# Mutating a minibinder against a Protofrankia carrier domain-containing protein

Target, a carrier domain-containing protein from Protofrankia: MTKNLEITVDREELRGLVADAIERPPAEVVDDADFISELDLDSLMMLEIVVRLEKRYRIKVKDEEFAGITSLNGVYDLVTAKLGGT

Starting binder: SPDDERKEEIKESFRRAYRVTRAAIKEQRRELEERAGELSPEELEKMKRKIERYQRFLDDLYREIEENDLDLDEVEGLYQAIRILYNILTN

The two are predicted to dock like this:
């Protein structure tokens, strides 16, 4: 029997972080809402989200990984993978 | 130490990027002023707010790198961020 270390990220904390970066109420950051088409997110907001994520979780987000940050679910998956892969 | 020397090299590169990025924001503001008569009041205000967001984000990056005791990875991350900001402004 191998013991697994489960690394989990608080989804509501992430929602708050994203909402603050884009200056919107957390209620508008629905889990699968597309950041660009539904929330009108621009490139600067995306960069601000990334910088806040890197600071909060002490992770590095590569340029090629930006394309996967299309919704809160995408952010959750990215951060979870970064923390789990350490 | 080697890390301290490397951090200072990156901070110097950051300061150069800061100057050119600040100039790019100033150019964006000038271009908006030239186009102002072509825009509705709502469009003009939206674009002004966008430029002010660029300025605030640039100032935040500058404060973070100059006013904190950062490790090498953090300094490298801030340098990457300002380079991306510059690319957003110029492309």
């Amino acid at each position: 029997m191998t013991k697994n270390l489960e690394i989990t990220v608080d989804r509501e904390e992430l929602r708050g972080l994203v909402a603050d970066a884009i200056e919107r109420p957390p209620a508008e950051v629905v889990d699968d809402a597309d950041f660009i088409s539904e929330l009108d997110l621009d490139s600067l907001m995306m960069l601000e989200i990334v910088v806040r994520l890197e600071k909060r979780y002490r992770i590095k987000v590569k340029d090629e990984e930006f394309a996967g940050i299309t919704s809160l679910n995408g952010v959750y998956d990215l951060v979870t993978a970064k923390l789990g892969g350490t | 130490s080697p890390d301290d020397e490397r951090k200072e090299e990156i901070k110097e590169s950051f300061r150069r990027a800061y100057r050119v990025t600040r100039a790019a924001i100033k150019e964006q503001r000038r271009e908006l002023e030239e186009r102002a008569g072509e825009l509705s009041p709502e469009e003009l205000e939206k674009m002004k707010r966008k430029i002010e967001r660029y300025q605030r984000f640039l100032d935040d990056l500058y404060r973070e790198i100059e006013e904190n005791d950062l490790d090498l990875d953090e300094v490298e991350g801030l340098y990457q961020a300002i380079r991306i900001l510059y690319n957003i402004l110029t492309n």

All structures and binding effects described here are computed predictions, and none has been measured.

## Around target L44, L47 and V51

Q: The starting binder is the first template, the best design so far against which each trial is judged. Its F57, in helix 2, rests against target L44, L47, E48 and V51. Would F57Y make predicted binding worse or better?

A: Worse. The variant cannot be placed reliably on the target. Tyrosine adds only a hydroxyl, so this mostly greasy patch probably lacks either room or a hydrogen-bond partner for it.

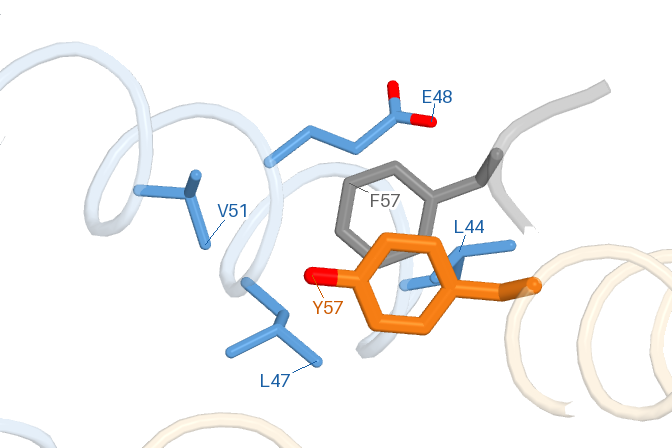
F57Y beside target L44, L47, E48 and V51, with the old side chain gray, the new one orange and target residues blue. Only one of the repeated predictions is pictured each time, with dashes for its possible hydrogen bonds; the discussion ignores those that don't recur across predictions.

Q: Binder A81, in helix 3, just grazes target L47 and V51. Is A81S expected to make the binder stick better?

A: No, predicted binding worsens, and the arrangement of the complex becomes uncertain. Serine is slightly larger than alanine, polar and less inclined to form a helix, and any of these could matter beside two nonpolar side chains.

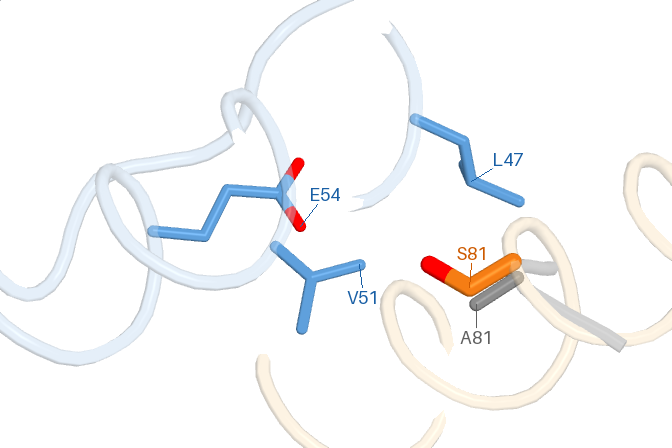
A81S with target L47, V51 and E54.

Q: Binder F57 lies across target L44, L47 and V51 and also touches the acidic E48. Would F57R disrupt modelled binding?

A: Yes, it is disrupted, and no dependable binding mode emerges. Arginine could in principle pair with E48, but it brings a charge to a largely hydrophobic surface. Together with the tyrosine result, this suggests that the site prefers a wholly nonpolar side chain.

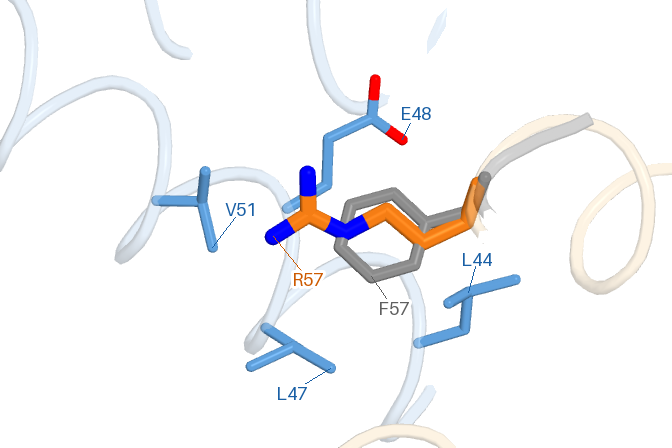
F57R, laid onto the earlier design's pose, with target L44, L47, E48 and V51.

Q: Near the end of helix 3, binder I88 leans on target S43. Does I88M sacrifice predicted binding strength?

A: No, predicted strength is about the same, so the template stays. Methionine keeps the contact with S43 and also reaches target L44 and L47. The cost of ordering its flexible chain may offset the extra contact.

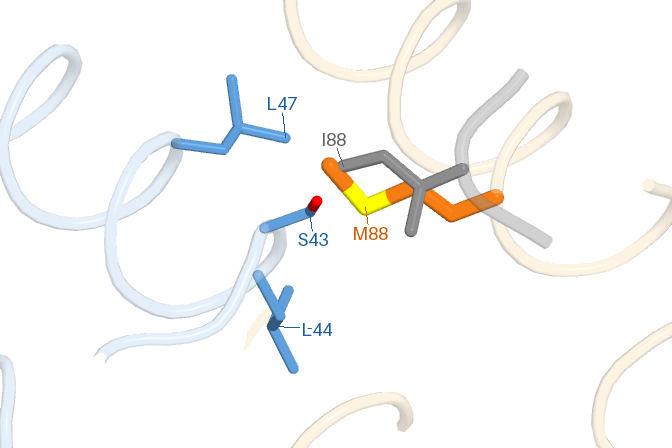
I88M with target S43, L44 and L47.

Q: Would I88P, replacing that same contact with target S43, leave the binder worse or better in the prediction?

A: Worse, with no clear placement on the target. Proline lacks the backbone NH needed for a helical hydrogen bond, so it probably distorts the end of helix 3, whereas isoleucine and methionine both suit a helix.

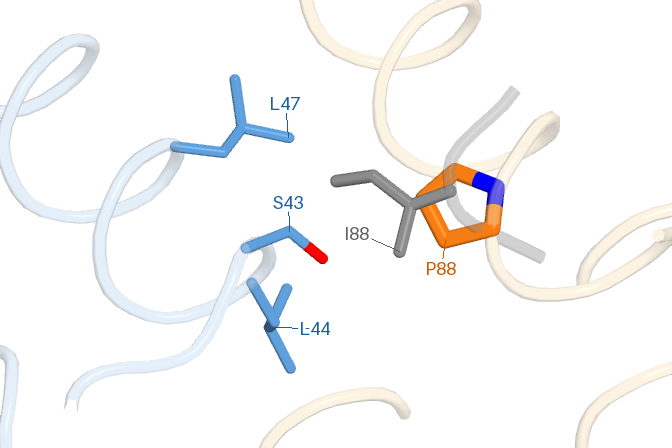
I88P with target S43, L44 and L47.

## Helix 3 and outlying positions

Q: Early in helix 3, binder D73 lies against target K60 and forms a salt bridge with it. Does D73S improve computed binding?

A: No, it stays roughly where it was, and the template is unchanged. Serine makes no lasting contact with the target, and the bridge from binder E76 to K60 disappears too. These charge pairs seem to contribute little, as is common where water competes for them.

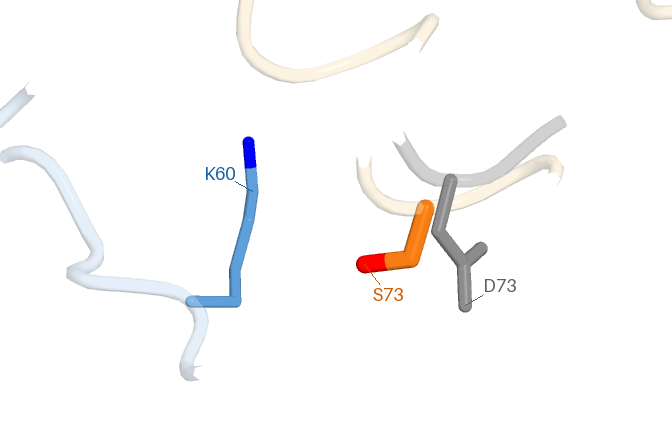
D73S with target K60.

Q: Binder A81 touches target L47 and V51 only lightly. Would A81E disrupt predicted binding?

A: Yes, it is disrupted, and the binder's position becomes doubtful. Glutamate likely brings too much bulk and polarity next to those nonpolar residues, and the nearby target E54 may repel it.

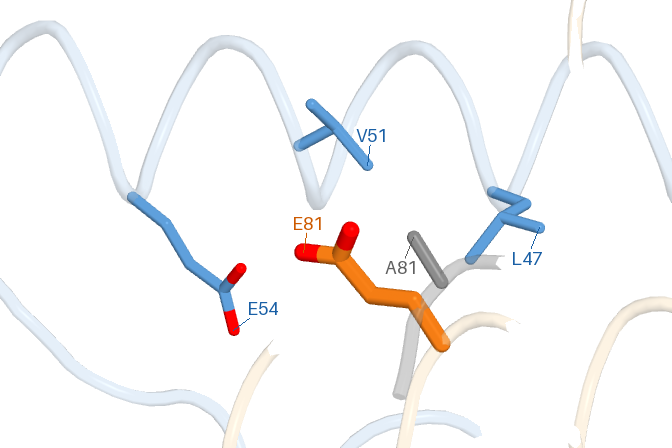
A81E with target L47, V51 and E54.

Q: Binder G77, in helix 3, has no side chain and no persistent contact with the target. Does G77N sacrifice modelled binding strength?

A: No, modelled strength improves greatly, and this variant becomes the template. Asparagine settles against target E54 and hydrogen-bonds to the backbone of target I59, although binder E76 loses its bridge to target K60.

The short amide appears to fill an empty spot and reach a loop backbone, a less mobile partner than a lysine tip. Replacing glycine may also steady the helix.

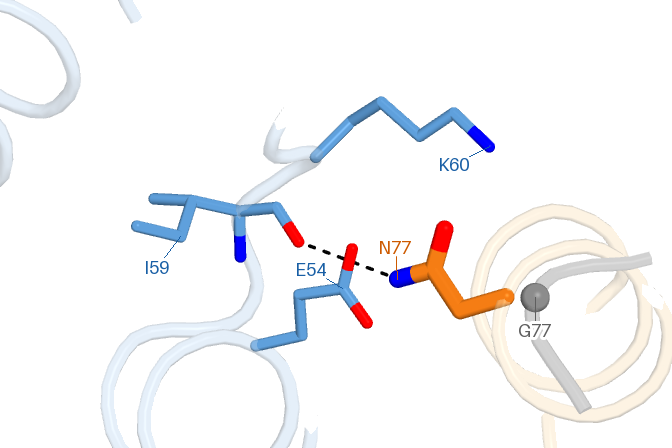
G77N with target E54, I59 and K60.

Q: The binder has its own L44, in helix 2, which makes no regular contact with the target. On the template carrying N77, would L44Y make predicted binding worse or better?

A: Neither to any clear degree, so the mutation is not kept. Tyrosine also stays out of contact with the target, which probably explains the indifference.

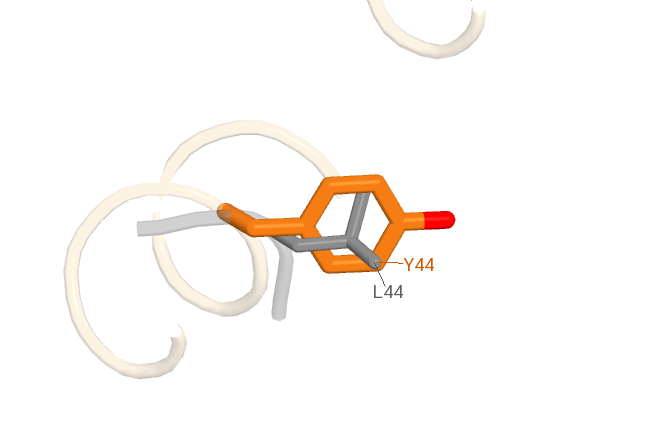
Binder mutation L44Y, with no target residue close enough to draw.

Q: Binder N77 touches target E54 and bonds to the backbone of target I59. Is N77R expected to make the binder stick better?

A: No, predicted binding becomes far worse, and no trustworthy complex is found. Although E54 offers an opposite charge, arginine is probably too long to reproduce the backbone bond, and target K55 and K60 place positive charge nearby.

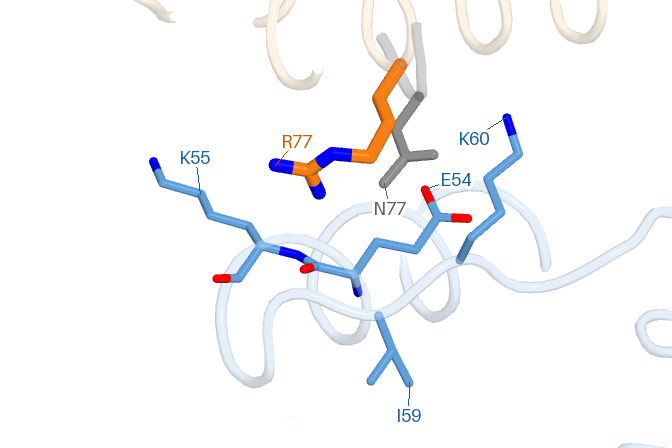
N77R with target E54, K55, I59 and K60.

## The charged rim and the core beside it

Q: In helix 2, binder E64 lies along target K55 and forms a salt bridge with it. Would E64K disrupt computed binding?

A: Yes, severely. The new lysine only brushes target V51 and K55, and elsewhere binder R53 loses a salt bridge with target E48. Turning attraction into repulsion is the likely cause. Reversing a charge is harsher than removing it, so this does not reveal what the bridge alone is worth.

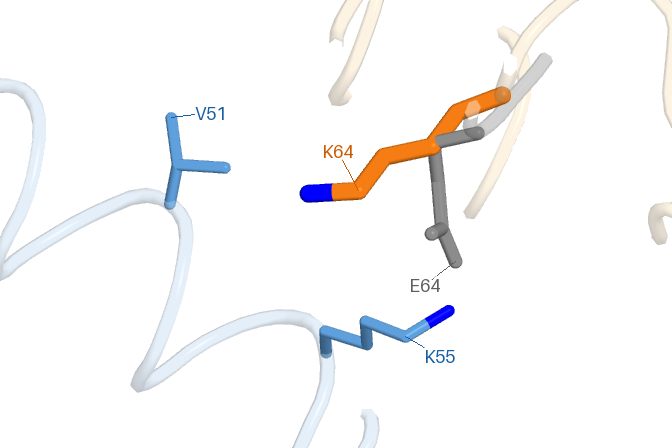
E64K with target V51 and K55.

Q: Binder A81 still only skims target L47 and V51. Does A81I sacrifice predicted binding strength?

A: Yes, a large loss is predicted. Isoleucine makes fuller contact with L47 and V51, and binder I88 now reaches L47 too. However, binder N77 trades its snug fit against target E54 for a hydrogen bond to it, and loses its bond to the I59 backbone.

The added bulk probably shifts helix 3, gaining hydrophobic contact at the expense of the anchor one turn away.

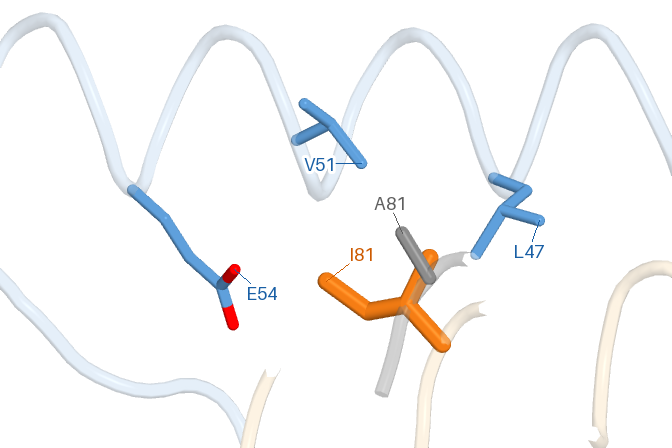
A81I with target L47, V51 and E54.

Q: Binder D59, in helix 2, has no sustained contact with the target. Would D59Q make modelled binding worse or better?

A: Better, and Q59 joins N77 in the template. Glutamine makes no sustained contact either, so the contacts do not explain the gain. It does favor helices more than aspartate and removes a negative charge, and either effect might help indirectly.

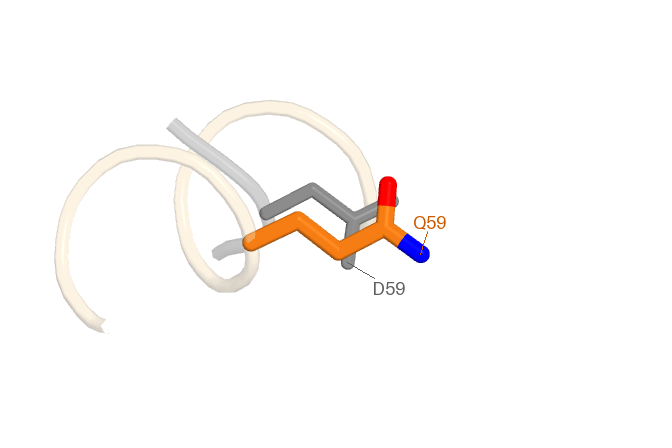
D59Q, with no target residue close enough to draw.

Q: In this template, binder A81 remains in faint contact with target L47 and V51. Does A81L make the binder stick better in the prediction?

A: No, predicted binding is far worse, and the binder has no well-defined place on the target. Leucine is nonpolar and good in helices, so polarity and helix preference cannot explain every loss here. Serine, glutamate, isoleucine and leucine are all larger than alanine, which points to a shortage of space.

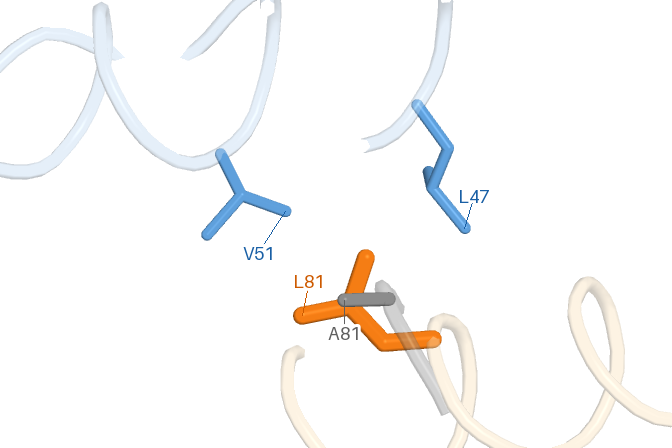
A81L with target L47 and V51.

Q: Binder E74, in helix 3, forms a salt bridge with target R58. Would E74L disrupt predicted binding?

A: Yes, predicted binding weakens. Leucine still touches R58 but cannot pair with its charge, and binder N77 loses a hydrogen bond it was making to target K60. Nonpolar contact seems a poor substitute for the acid here.

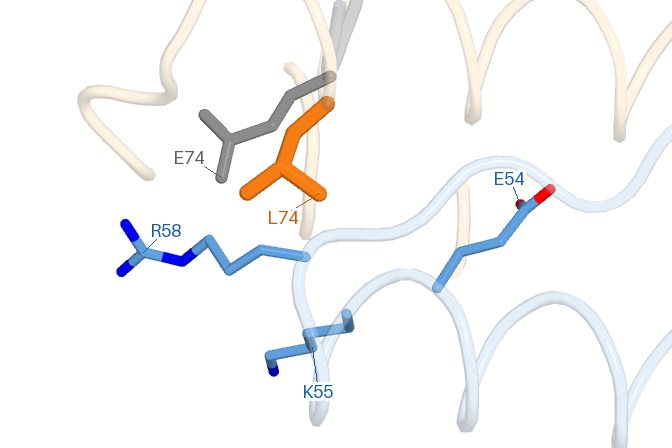
E74L with target E54, K55 and R58.

Q: Binder D73, which paired with target K60 in the starting design, has no steady partner on the target in the current template. Does D73L sacrifice computed binding strength?

A: No, computed strength improves, and L73 enters the template. Leucine nestles against target R58, while binder E64 loses its close packing with target K55 but keeps the salt bridge.

Arginine has a hydrocarbon stem that leucine can plausibly cover while binder D71 and E74 still pair with the charged tip. Serine, tried on the starting design, made no such contact and brought no gain.

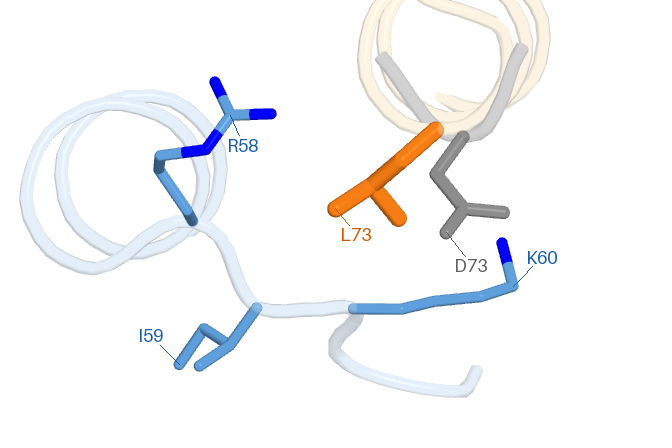
D73L with target R58, I59 and K60.

## The complete interface

The best design overall carries D59Q+D73L+G77N. It is predicted to bind far better than the starting binder, and its interface is modelled with confidence.

Final binder: SPDDERKEEIKESFRRAYRVTRAAIKEQRRELEERAGELSPEELEKMKRKIERYQRFLQDLYREIEENDLDLLEVENLYQAIRILYNILTN

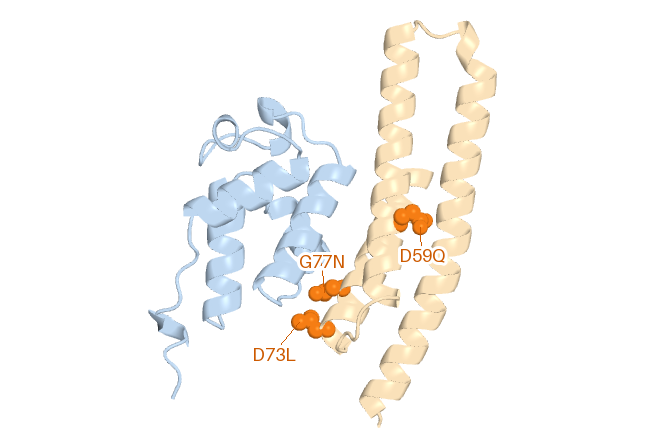
The whole final complex, with the target pale blue, the binder pale orange and the side chains that differ from the start as orange spheres.

## What this target wants

The predictions favor a hydrophobic center on target L44, L47 and V51, covered by phenylalanine at binder position 57. Beside it, binder Y54 meets target L44, and binder I84 meets target L47 and F66, though neither was varied. Position 81 does best as alanine, apparently because the helix must sit close. Position 88, by target S43, accepts isoleucine or methionine.

Along the target's loop, the predictions favor asparagine at binder position 77, bonded to the I59 backbone, which gave the largest single predicted gain. Binder Q80, also unvaried, bonds to the backbone of target V61.

At the rim, they favor acids at binder positions 64 and 74, facing target K55 and R58, with leucine at 73 against R58. Binder R53, R56 and D71 form untested bridges to target E48, E23 and R58, respectively, while the original bridges to target K60 appear dispensable. Away from the contacts, glutamine is favored over aspartate at binder position 59.

In the binder, the predictions argue against polar additions at 57, anything larger than alanine at 81, arginine at 77, lysine at 64, leucine in place of the acid at 74, and proline at 88.